# Side-chain replacements in a minibinder for a DUF488 family protein

The target is a DUF488 family protein from a Verrucomicrobiaceae bacterium, possibly a single domain of it.

Target sequence: MPVHLYRYGTPRQLGEGVRIGVARHAPVGVRREDRARQGWFDSWLPLLAPPDALAADYAERRISAAVFRRGYRAAMEHSAPCRQVIRLLAAFSRTAPVSLGCFCRDEESCHRSILRELVLKNLPPGPHPPEPDAGTVERYASPVCLSAWFENGLL

Starting 64-residue binder: QRRRREEEEEEELFNFLFYLLIYAGAKGAEEILEEMLNIFKSYKFKSRRYKRFIRYIIRKFRQQ

In silico complex, binder last:
């Protein structure tokens, strides 16, 4: 399975691959360098969080879960950046497992289950699930500063 | 604040793309690189530092 769901702060399960946090807010009181080690996420993509108005409407019970889910799907599909990042996640998931995470306890009432559906819908045609080359790509939350040579003179 | 939100979204997206650039380069994953370049070309990054880096990356892939 190339795309999984997890909950922020839970122990890692075998086969999760890279943990990508898709909640609006970072964990309170957690230093950036501690985010991956403490099980929050390896990378954070708040671009894929529900729009603020939609999240507020749902949290305040002004809309149903069904309306929230439809609204989130529409928001992702109507945003060119979101569509492109979803395509990128799909392409990446062919090479390594990806787990989408949020604070929410219930997966079915959370946007991450819908995001998983959208990522899977965009998987390139292919004969098999990715073989994890080792969940090795998940080791750091912050990018490796590749570029001693970028920073030392190329820019 | 709305500006802070937009800055976080931009920064975290850039960090993720930079991470994948390293990953895809090491793995030779052409499909990932193509999707990343599409985002670099179309997403309107506001920080001048990110824009400069993106222009450099796009130029390098056009040369190669």
């Amino acid at each position: 399975m190339p795309v999984h769901l997890y909950r922020y702060g839970t122990p890692r399960q075998l086969g999760e691959g890279v943990r990508i946090g898709v909640a609006r807010h970072a964990p309170v009181g957690v230093r950036r360098e501690d985010r991956a080690r403490q099980g929050w996420f390896d990378s954070w993509l708040p671009l894929l969080a529900p729009p603020d108005a939609l999240a507020a409407d749902y949290a305040e019970r002004r809309i149903s879960a069904a309306v929230f889910r439809r609204g989130y799907r529409a928001a992702m599909e109507h945003s060119a950046p979101c569509r492109q990042v979803i395509r990128l996640l799909a392409a990446f998931s062919r090479t390594a497992p990806v787990s989408l995470g949020c604070f929410c306890r219930d997966e079915e009432s959370c946007h991450r289950s819908i995001l998983r559906e959208l990522v899977l819908k965009n998987l390139p045609p292919g004969p098999h699930p990715p073989e994890p080359d080792a969940g090795t790509v998940e080791r750091y939350a912050s990018p490796v500063c590749l570029s001693a040579w970028f920073e030392n003179g190329l820019l | 604040q709305r500006r802070r939100r937009e800055e976080e979204e931009e920064e975290e997206l850039f960090n993720f793309l930079f991470y994948l650039l390293i990953y895809a380069g090491a793995k030779g994953a052409e499909e990932i690189l193509e999707e990343m370049l599409n985002i670099f070309k179309s997403y309107k990054f506001k920080s001048r530092r990110y824009k400069r880096f993106i222009r450099y990356i796009i130029r390098k892939f056009r040369q190669q």

The site includes a hydrophobic patch around target Leu45, Leu88 and Phe92, covered by the binder's first two helices. Binder glutamates pair with target Arg24, Arg32 and Arg87, while helix 3 meets the target's C-terminal end.

All structures and outcomes here come from computer prediction rather than experiment. Each design is built on, and compared with, the best so far, called the template.

## Design 1: Leu13→Ala and Glu31→Leu

Leu13 in helix 1 grazes target Leu45, Leu47 and Val85, and Glu31 in helix 2 grazes target Ala91. Is this variant predicted to bind worse?

Result: Yes, far worse. Ala13 makes no lasting contact, Leu31 only brushes the target, and binder Tyr23 loses its hydrogen bond to target Thr95. Leu13's bulk may support the interface, though either replacement could be responsible.

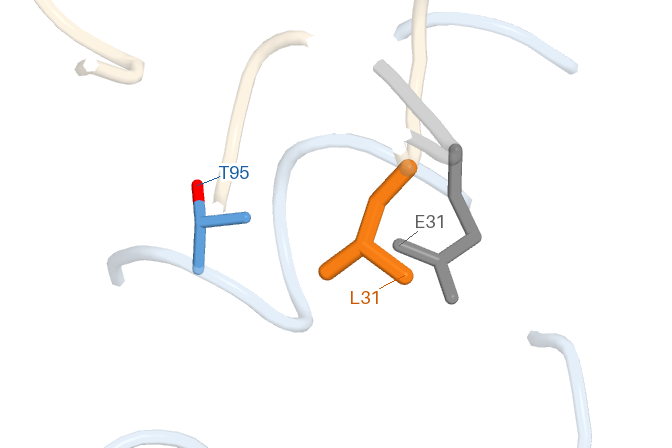
Glu31→Leu near target Thr95, with the old side chain gray, the new one orange and target residues blue. Dashes in these pictures mark polar contacts in a single prediction; the description keeps to bonds found in a majority of the models.

## Design 2: Arg5→Glu and Tyr19→Met

In helix 1, Arg5 forms a salt bridge with target Asp52 but sits beside the target's positive Arg24. Tyr19 rests on target Pro143. Would these replacements be expected to raise or lower binding?

Result: Probably neither, so the template stays. Glu5 pairs with target Arg24 and lies near Asp52, apparently exchanging one attraction and repulsion for another. Met19 just reaches target Ser43.

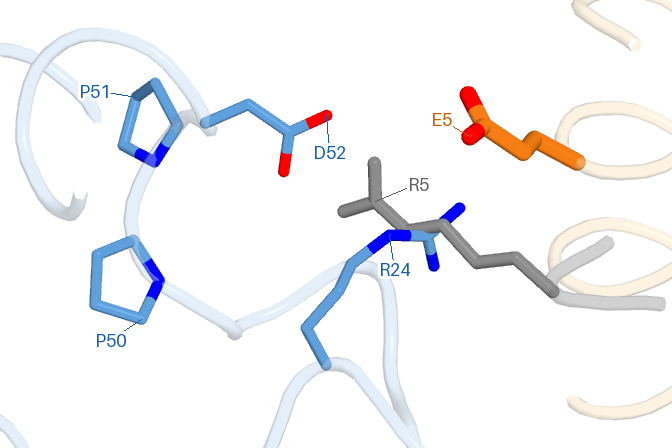
Arg5→Glu with target Arg24 and Asp52.

## Design 3: Phe16→Leu and Phe18→His

Midway along helix 1, Phe16 nestles among target Ile20, Ser43, Leu45, Leu88 and Leu89, while Phe18 touches target Leu146. What happens to predicted affinity?

Result: It falls. Leu16 retains only target Leu45, whereas His18 keeps target Leu146 and adds Trp149. The likelier cause is that leucine underfills the space Phe16's ring occupies.

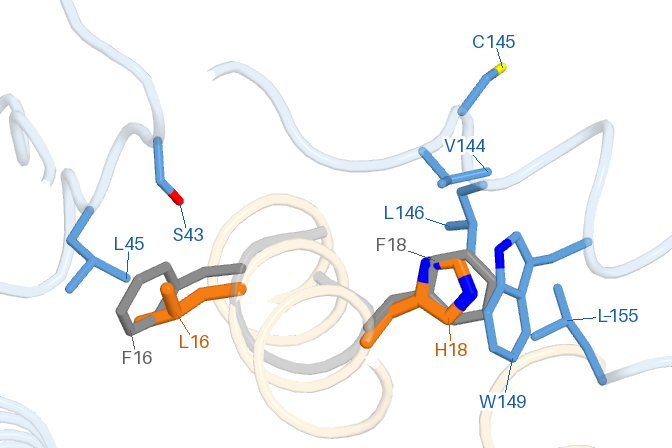
Phe16→Leu and Phe18→His with target Leu45, Leu146 and Trp149.

## Design 4: Tyr23→Leu and Ile32→Val

Tyr23, late in helix 1, lies against target Phe92 and hydrogen-bonds to Thr95. Ile32 in helix 2 covers target Ala91 and Phe92. Is this variant predicted to bind worse?

Result: No, about equally, and the template stays. Leu23 meets target Phe92 and Tyr140, and Val32 keeps isoleucine's partners. Hydrophobic packing may make up for the missing hydrogen bond.

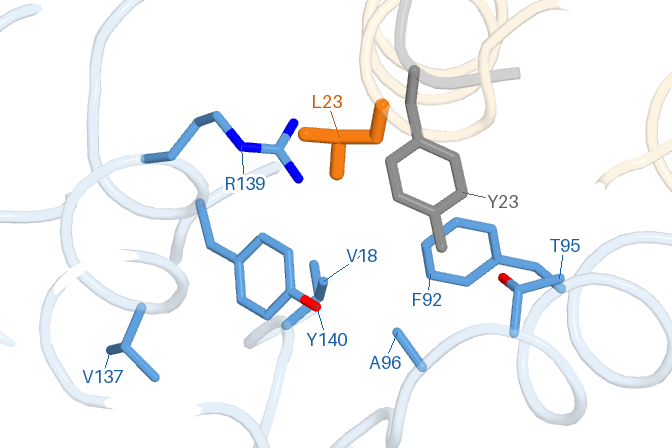
Tyr23→Leu with target Phe92, Thr95 and Tyr140.

## Design 5: Arg5→Glu and Tyr23→Lys

The charge reversal beside target Arg24 and Asp52 returns, now with lysine replacing the tyrosine on target Phe92 and Thr95. Would this be expected to raise or lower binding?

Result: Lower it, most likely. Glu5 again pairs with target Arg24, and Lys23 lies against target Phe92 and Tyr140. Since Glu5 is tolerated in design 2, suspicion falls on placing a charge against those aromatic rings.

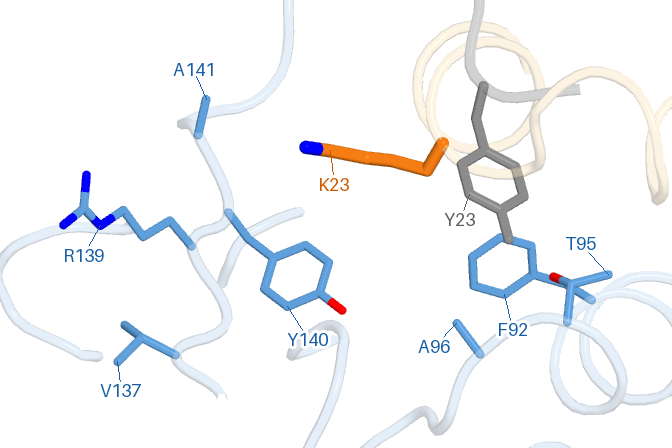
Tyr23→Lys with target Phe92, Thr95 and Tyr140.

## Design 6: Glu9→Phe and Glu12→Leu

In helix 1, Glu9 touches target Pro46 and Leu47. Glu12 lies against target Trp44 and Pro46 and forms a salt bridge with Arg32. What happens to predicted affinity when both become hydrophobic?

Result: It falls sharply. The binder cannot be placed reliably, so its new contacts are unknown. Losing the salt bridge is a plausible cause, as is crowding by the bulky Phe9.

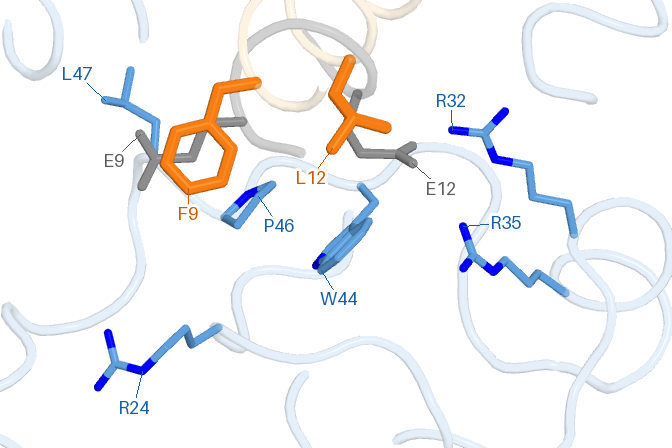
Glu9→Phe and Glu12→Leu with target Arg32, Trp44, Pro46 and Leu47.

## Design 7: Glu12→Arg and Met36→Gln

Glu12, a partner of target Arg32, turns positive. Met36, which touches target Leu88 from helix 2, turns polar. Is this variant predicted to bind worse?

Result: Yes, far worse, and again the binder's position is uncertain. Arg12 would probably repel target Arg32, and glutamine is a poor match for a leucine surface. Glu12's loss is common to this design and the previous one, although neither isolates it.

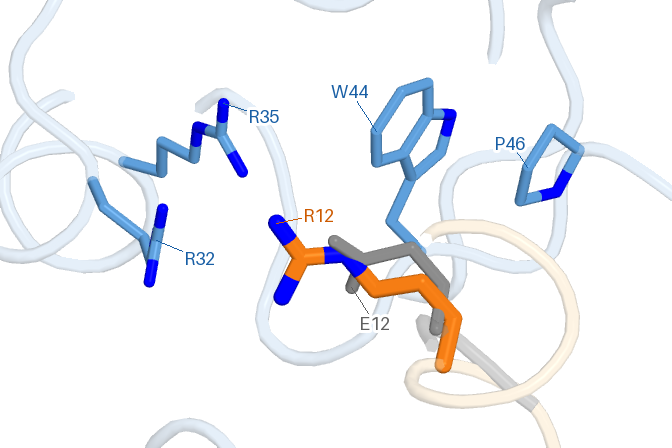
Glu12→Arg with target Arg32, Arg35 and Trp44.

## Design 8: Ser47→Thr and Tyr56→Arg

Ser47 sits in a loop with no consistent target contact. Tyr56 in helix 3 leans on target Leu154 and Leu155. Would these replacements be expected to raise or lower binding?

Result: Raise it, most likely, and both enter the template. Thr47 still has no steady partner and Arg56 only skims target Leu155, so the contacts do not explain the gain.

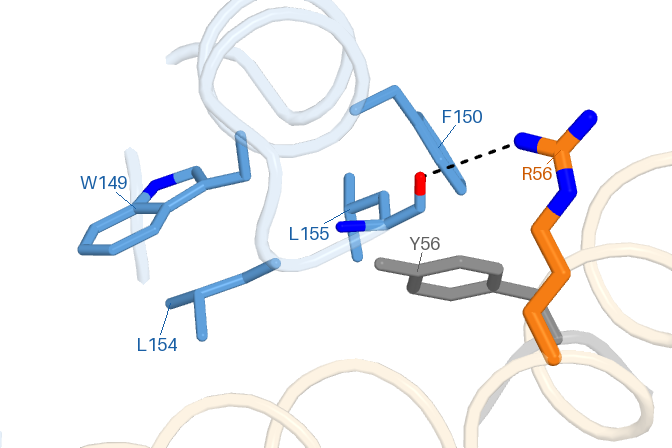
Tyr56→Arg with target Phe150, Leu154 and Leu155.

## Design 9: Tyr19→Met and Tyr23→Leu

In the new template, Tyr19 lies along target Ala141, Ser142 and Pro143, while Tyr23 meets target Phe92, Thr95 and Tyr140. What happens to predicted affinity without these rings?

Result: It falls. Met19 shifts to target Ser43, and Leu23 keeps the aromatic partners but loses target Thr95. Each replacement is tolerated in an earlier pairing, so one tyrosine may cover for the other, though the template has also changed.

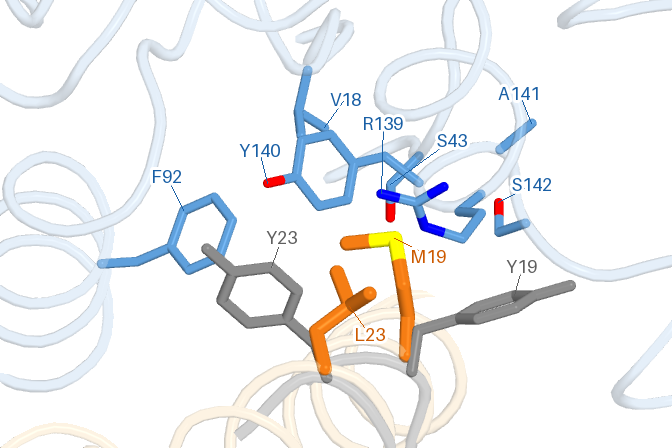
Tyr19→Met and Tyr23→Leu with target Ser43, Phe92 and Tyr140.

## Design 10: Ile22→Glu and Met36→Ile

Ile22 in helix 1 touches target Trp149, and Met36 in helix 2 touches target Leu88. Is this variant predicted to bind worse?

Result: No, better, and both replacements join the template. Each keeps its partner, and binder Glu8 gains contact with target Trp44. Isoleucine may offer a more rigid hydrophobic surface, or glutamate may suit a partly exposed position, but such similar contacts leave the cause open.

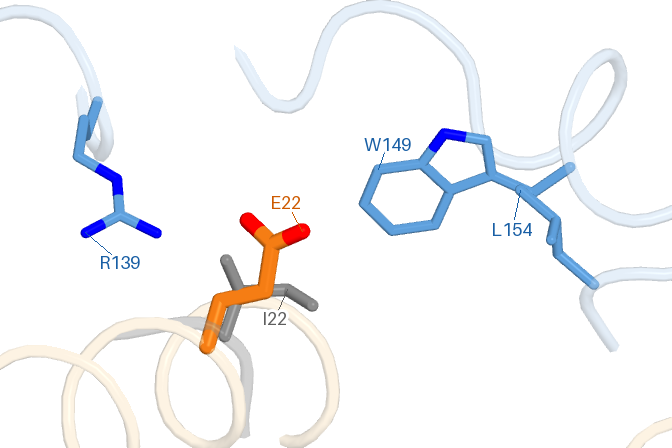
Ile22→Glu with target Arg139, Trp149 and Leu154.

## Design 11: Leu20→Ile and Tyr23→Met

Leu20 in helix 1 spans target Leu88 and Phe92. One turn along, Tyr23 engages target Phe92 and Thr95. Would replacing them be expected to raise or lower binding?

Result: Lower it, most likely. The binder's Ile20 loses target Leu88, and Met23 exchanges target Thr95 for Tyr140. Leucine makes that same exchange harmlessly in design 4, hinting that isoleucine's different branching fits position 20 poorly.

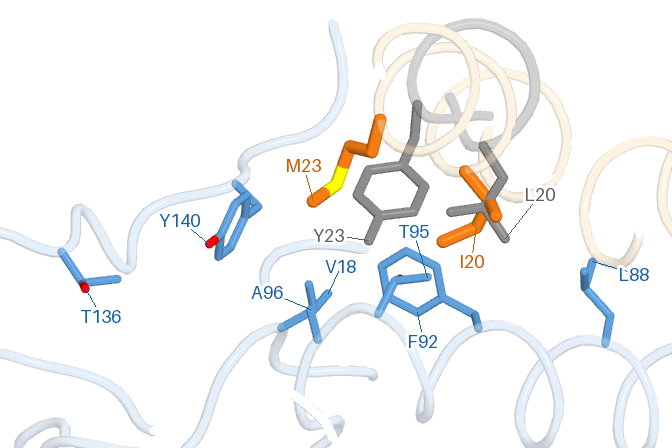
Leu20→Ile and Tyr23→Met with target Leu88, Phe92, Thr95 and Tyr140.

## Design 12: Asn15→Arg and Phe18→Ala

Both helix 1 residues touch target Leu146, and Phe18 also reaches target Trp149. What happens to predicted affinity?

Result: It holds steady, and the template stays. Arg15 lies against target Arg32 despite their like charges, and Ala18 hardly reaches the ring's former partners. That ring seems dispensable here, perhaps helped by binder Phe53 picking up target Trp149.

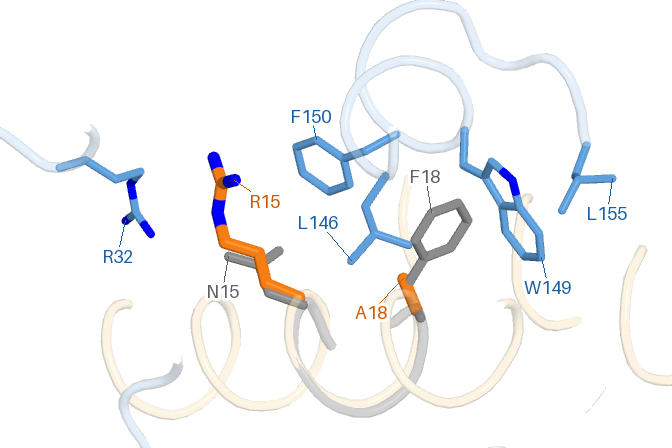
Asn15→Arg and Phe18→Ala with target Arg32, Leu146 and Trp149.

## Design 13: Tyr19→Met and Tyr23→Lys

Tyr19 now rests on target Tyr140, Ser142 and Pro143, and Tyr23 on target Phe92 and Thr95. Is this variant predicted to bind worse?

Result: Yes, worse. Met19 only brushes target Val18 and Ser43, while Lys23 moves to target Ala141. As in design 9, the replacements probably cannot reproduce the broad packing of the two rings.

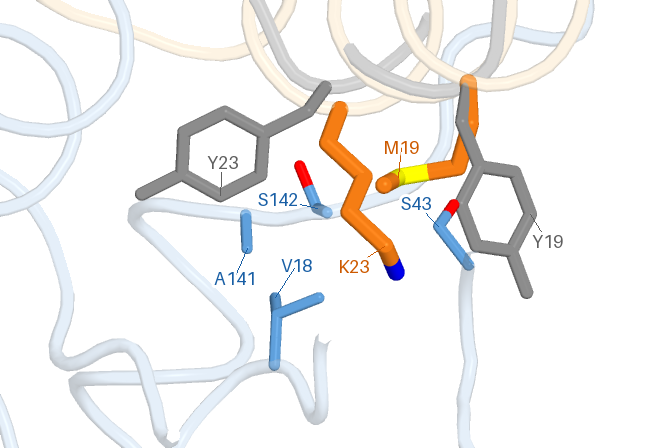
Tyr19→Met and Tyr23→Lys with target Val18, Ser43 and Ala141, the old binder overlaid on the new pose.

## Design 14: Asn15→Arg and Ala29→Asp

Asn15 touches target Leu146, while Ala29, in the loop after helix 1, has no regular target partner. Would these replacements be expected to raise or lower binding?

Result: Likely neither, so they are not kept. Arg15 again meets target Arg32, and Asp29 grazes target Thr95. Both positions may be exposed enough for water to accommodate a charge.

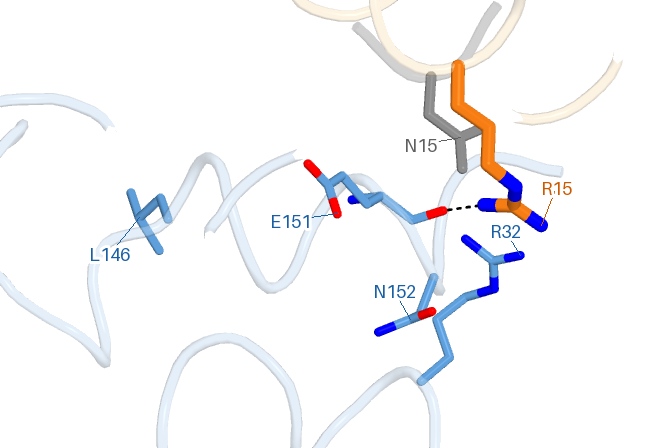
Asn15→Arg with target Arg32 and Leu146.

## Design 15: Glu22→Ile and Ile32→Asn

Glu22, against target Trp149, reverts to isoleucine. Ile32, over target Ala91 and Phe92, becomes polar. What happens to predicted affinity?

Result: It falls steeply. Ile22 has no stable contact, and Asn32 gives up its hydrophobic partners for a hydrogen bond to target Thr95. Binder Tyr23 loses its own bond to that threonine, and binder Glu31 loses a salt bridge with target Arg94. Given valine's tolerance in design 4, position 32 probably needs a nonpolar side chain, though the reversion may contribute.

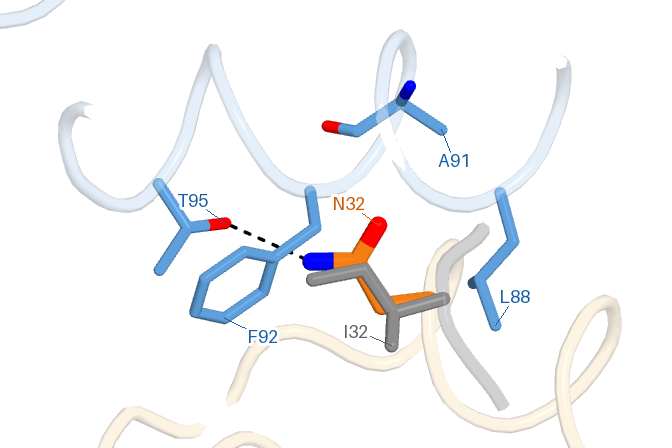
Ile32→Asn with target Ala91, Phe92 and Thr95.

## Design 16: Arg5→Lys and Ile39→Met

Arg5 pairs with target Asp52 beside Arg24. Ile39 in helix 2 fits against target Gln84, Val85 and Leu88. Is this variant predicted to bind worse?

Result: Yes, worse. Lys5 preserves arginine's contacts, but Met39 loses target Val85 and binder Phe16 loses target Ser43 and Leu88. This suggests that the longer, unbranched methionine unsettles the central packing.

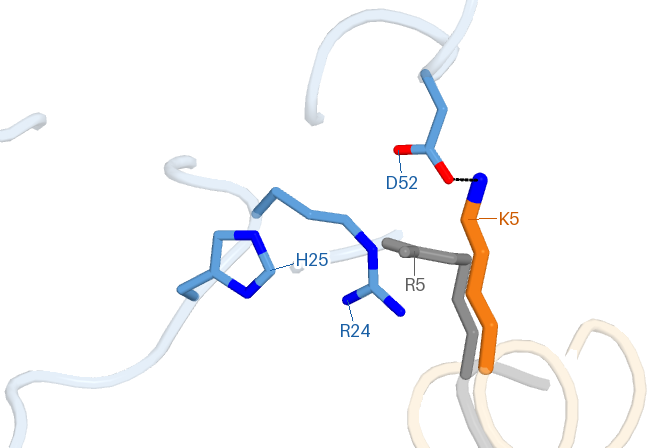
Arg5→Lys with target Arg24, His25 and Asp52.

## The best design

Design 10 is the best overall, with better predicted binding than the start. It carries Ile22→Glu, Met36→Ile, Ser47→Thr and Tyr56→Arg.

Final sequence: QRRRREEEEEEELFNFLFYLLEYAGAKGAEEILEEILNIFKSYKFKTRRYKRFIRRIIRKFRQQ

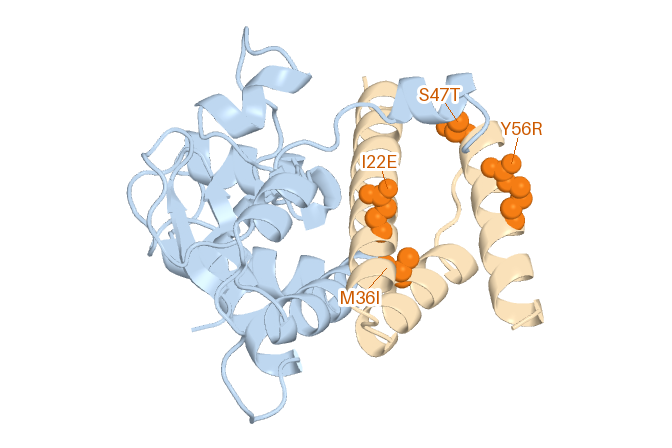
The final complex, with the target pale blue, the binder pale orange and the side chains that differ from the start as orange spheres.

## What this target wants from a binder

Because the replacements come in pairs, lessons about single positions are inferences. The predictions favor a closely fitted hydrophobic center around target Leu88 and Phe92. On the binder, that means a phenylalanine ring at 16, leucine at 20, isoleucine or valine at 32, and isoleucine at 36 and 39. They also favor keeping at least one of the tyrosines at 19 and 23.

Around that center, the favored binder offers glutamates to the target's arginines. The best evidence is for Glu12 facing target Arg32, while Glu31 and Glu35 pair with target Arg94 and Arg87. Binder Glu22, Thr47 and Arg56 accompany predicted gains for unclear reasons, and positions 5, 15, 18 and 29 appear more forgiving.

The predictions argue against shrinking binder Phe16 and perhaps Leu13, removing the negative charge at 12, putting lysine at 23, or making 32 or 36 polar. Even hydrophobic swaps at 20 and 39 accompany weaker predicted binding, so side-chain shape seems to matter there as well as chemistry.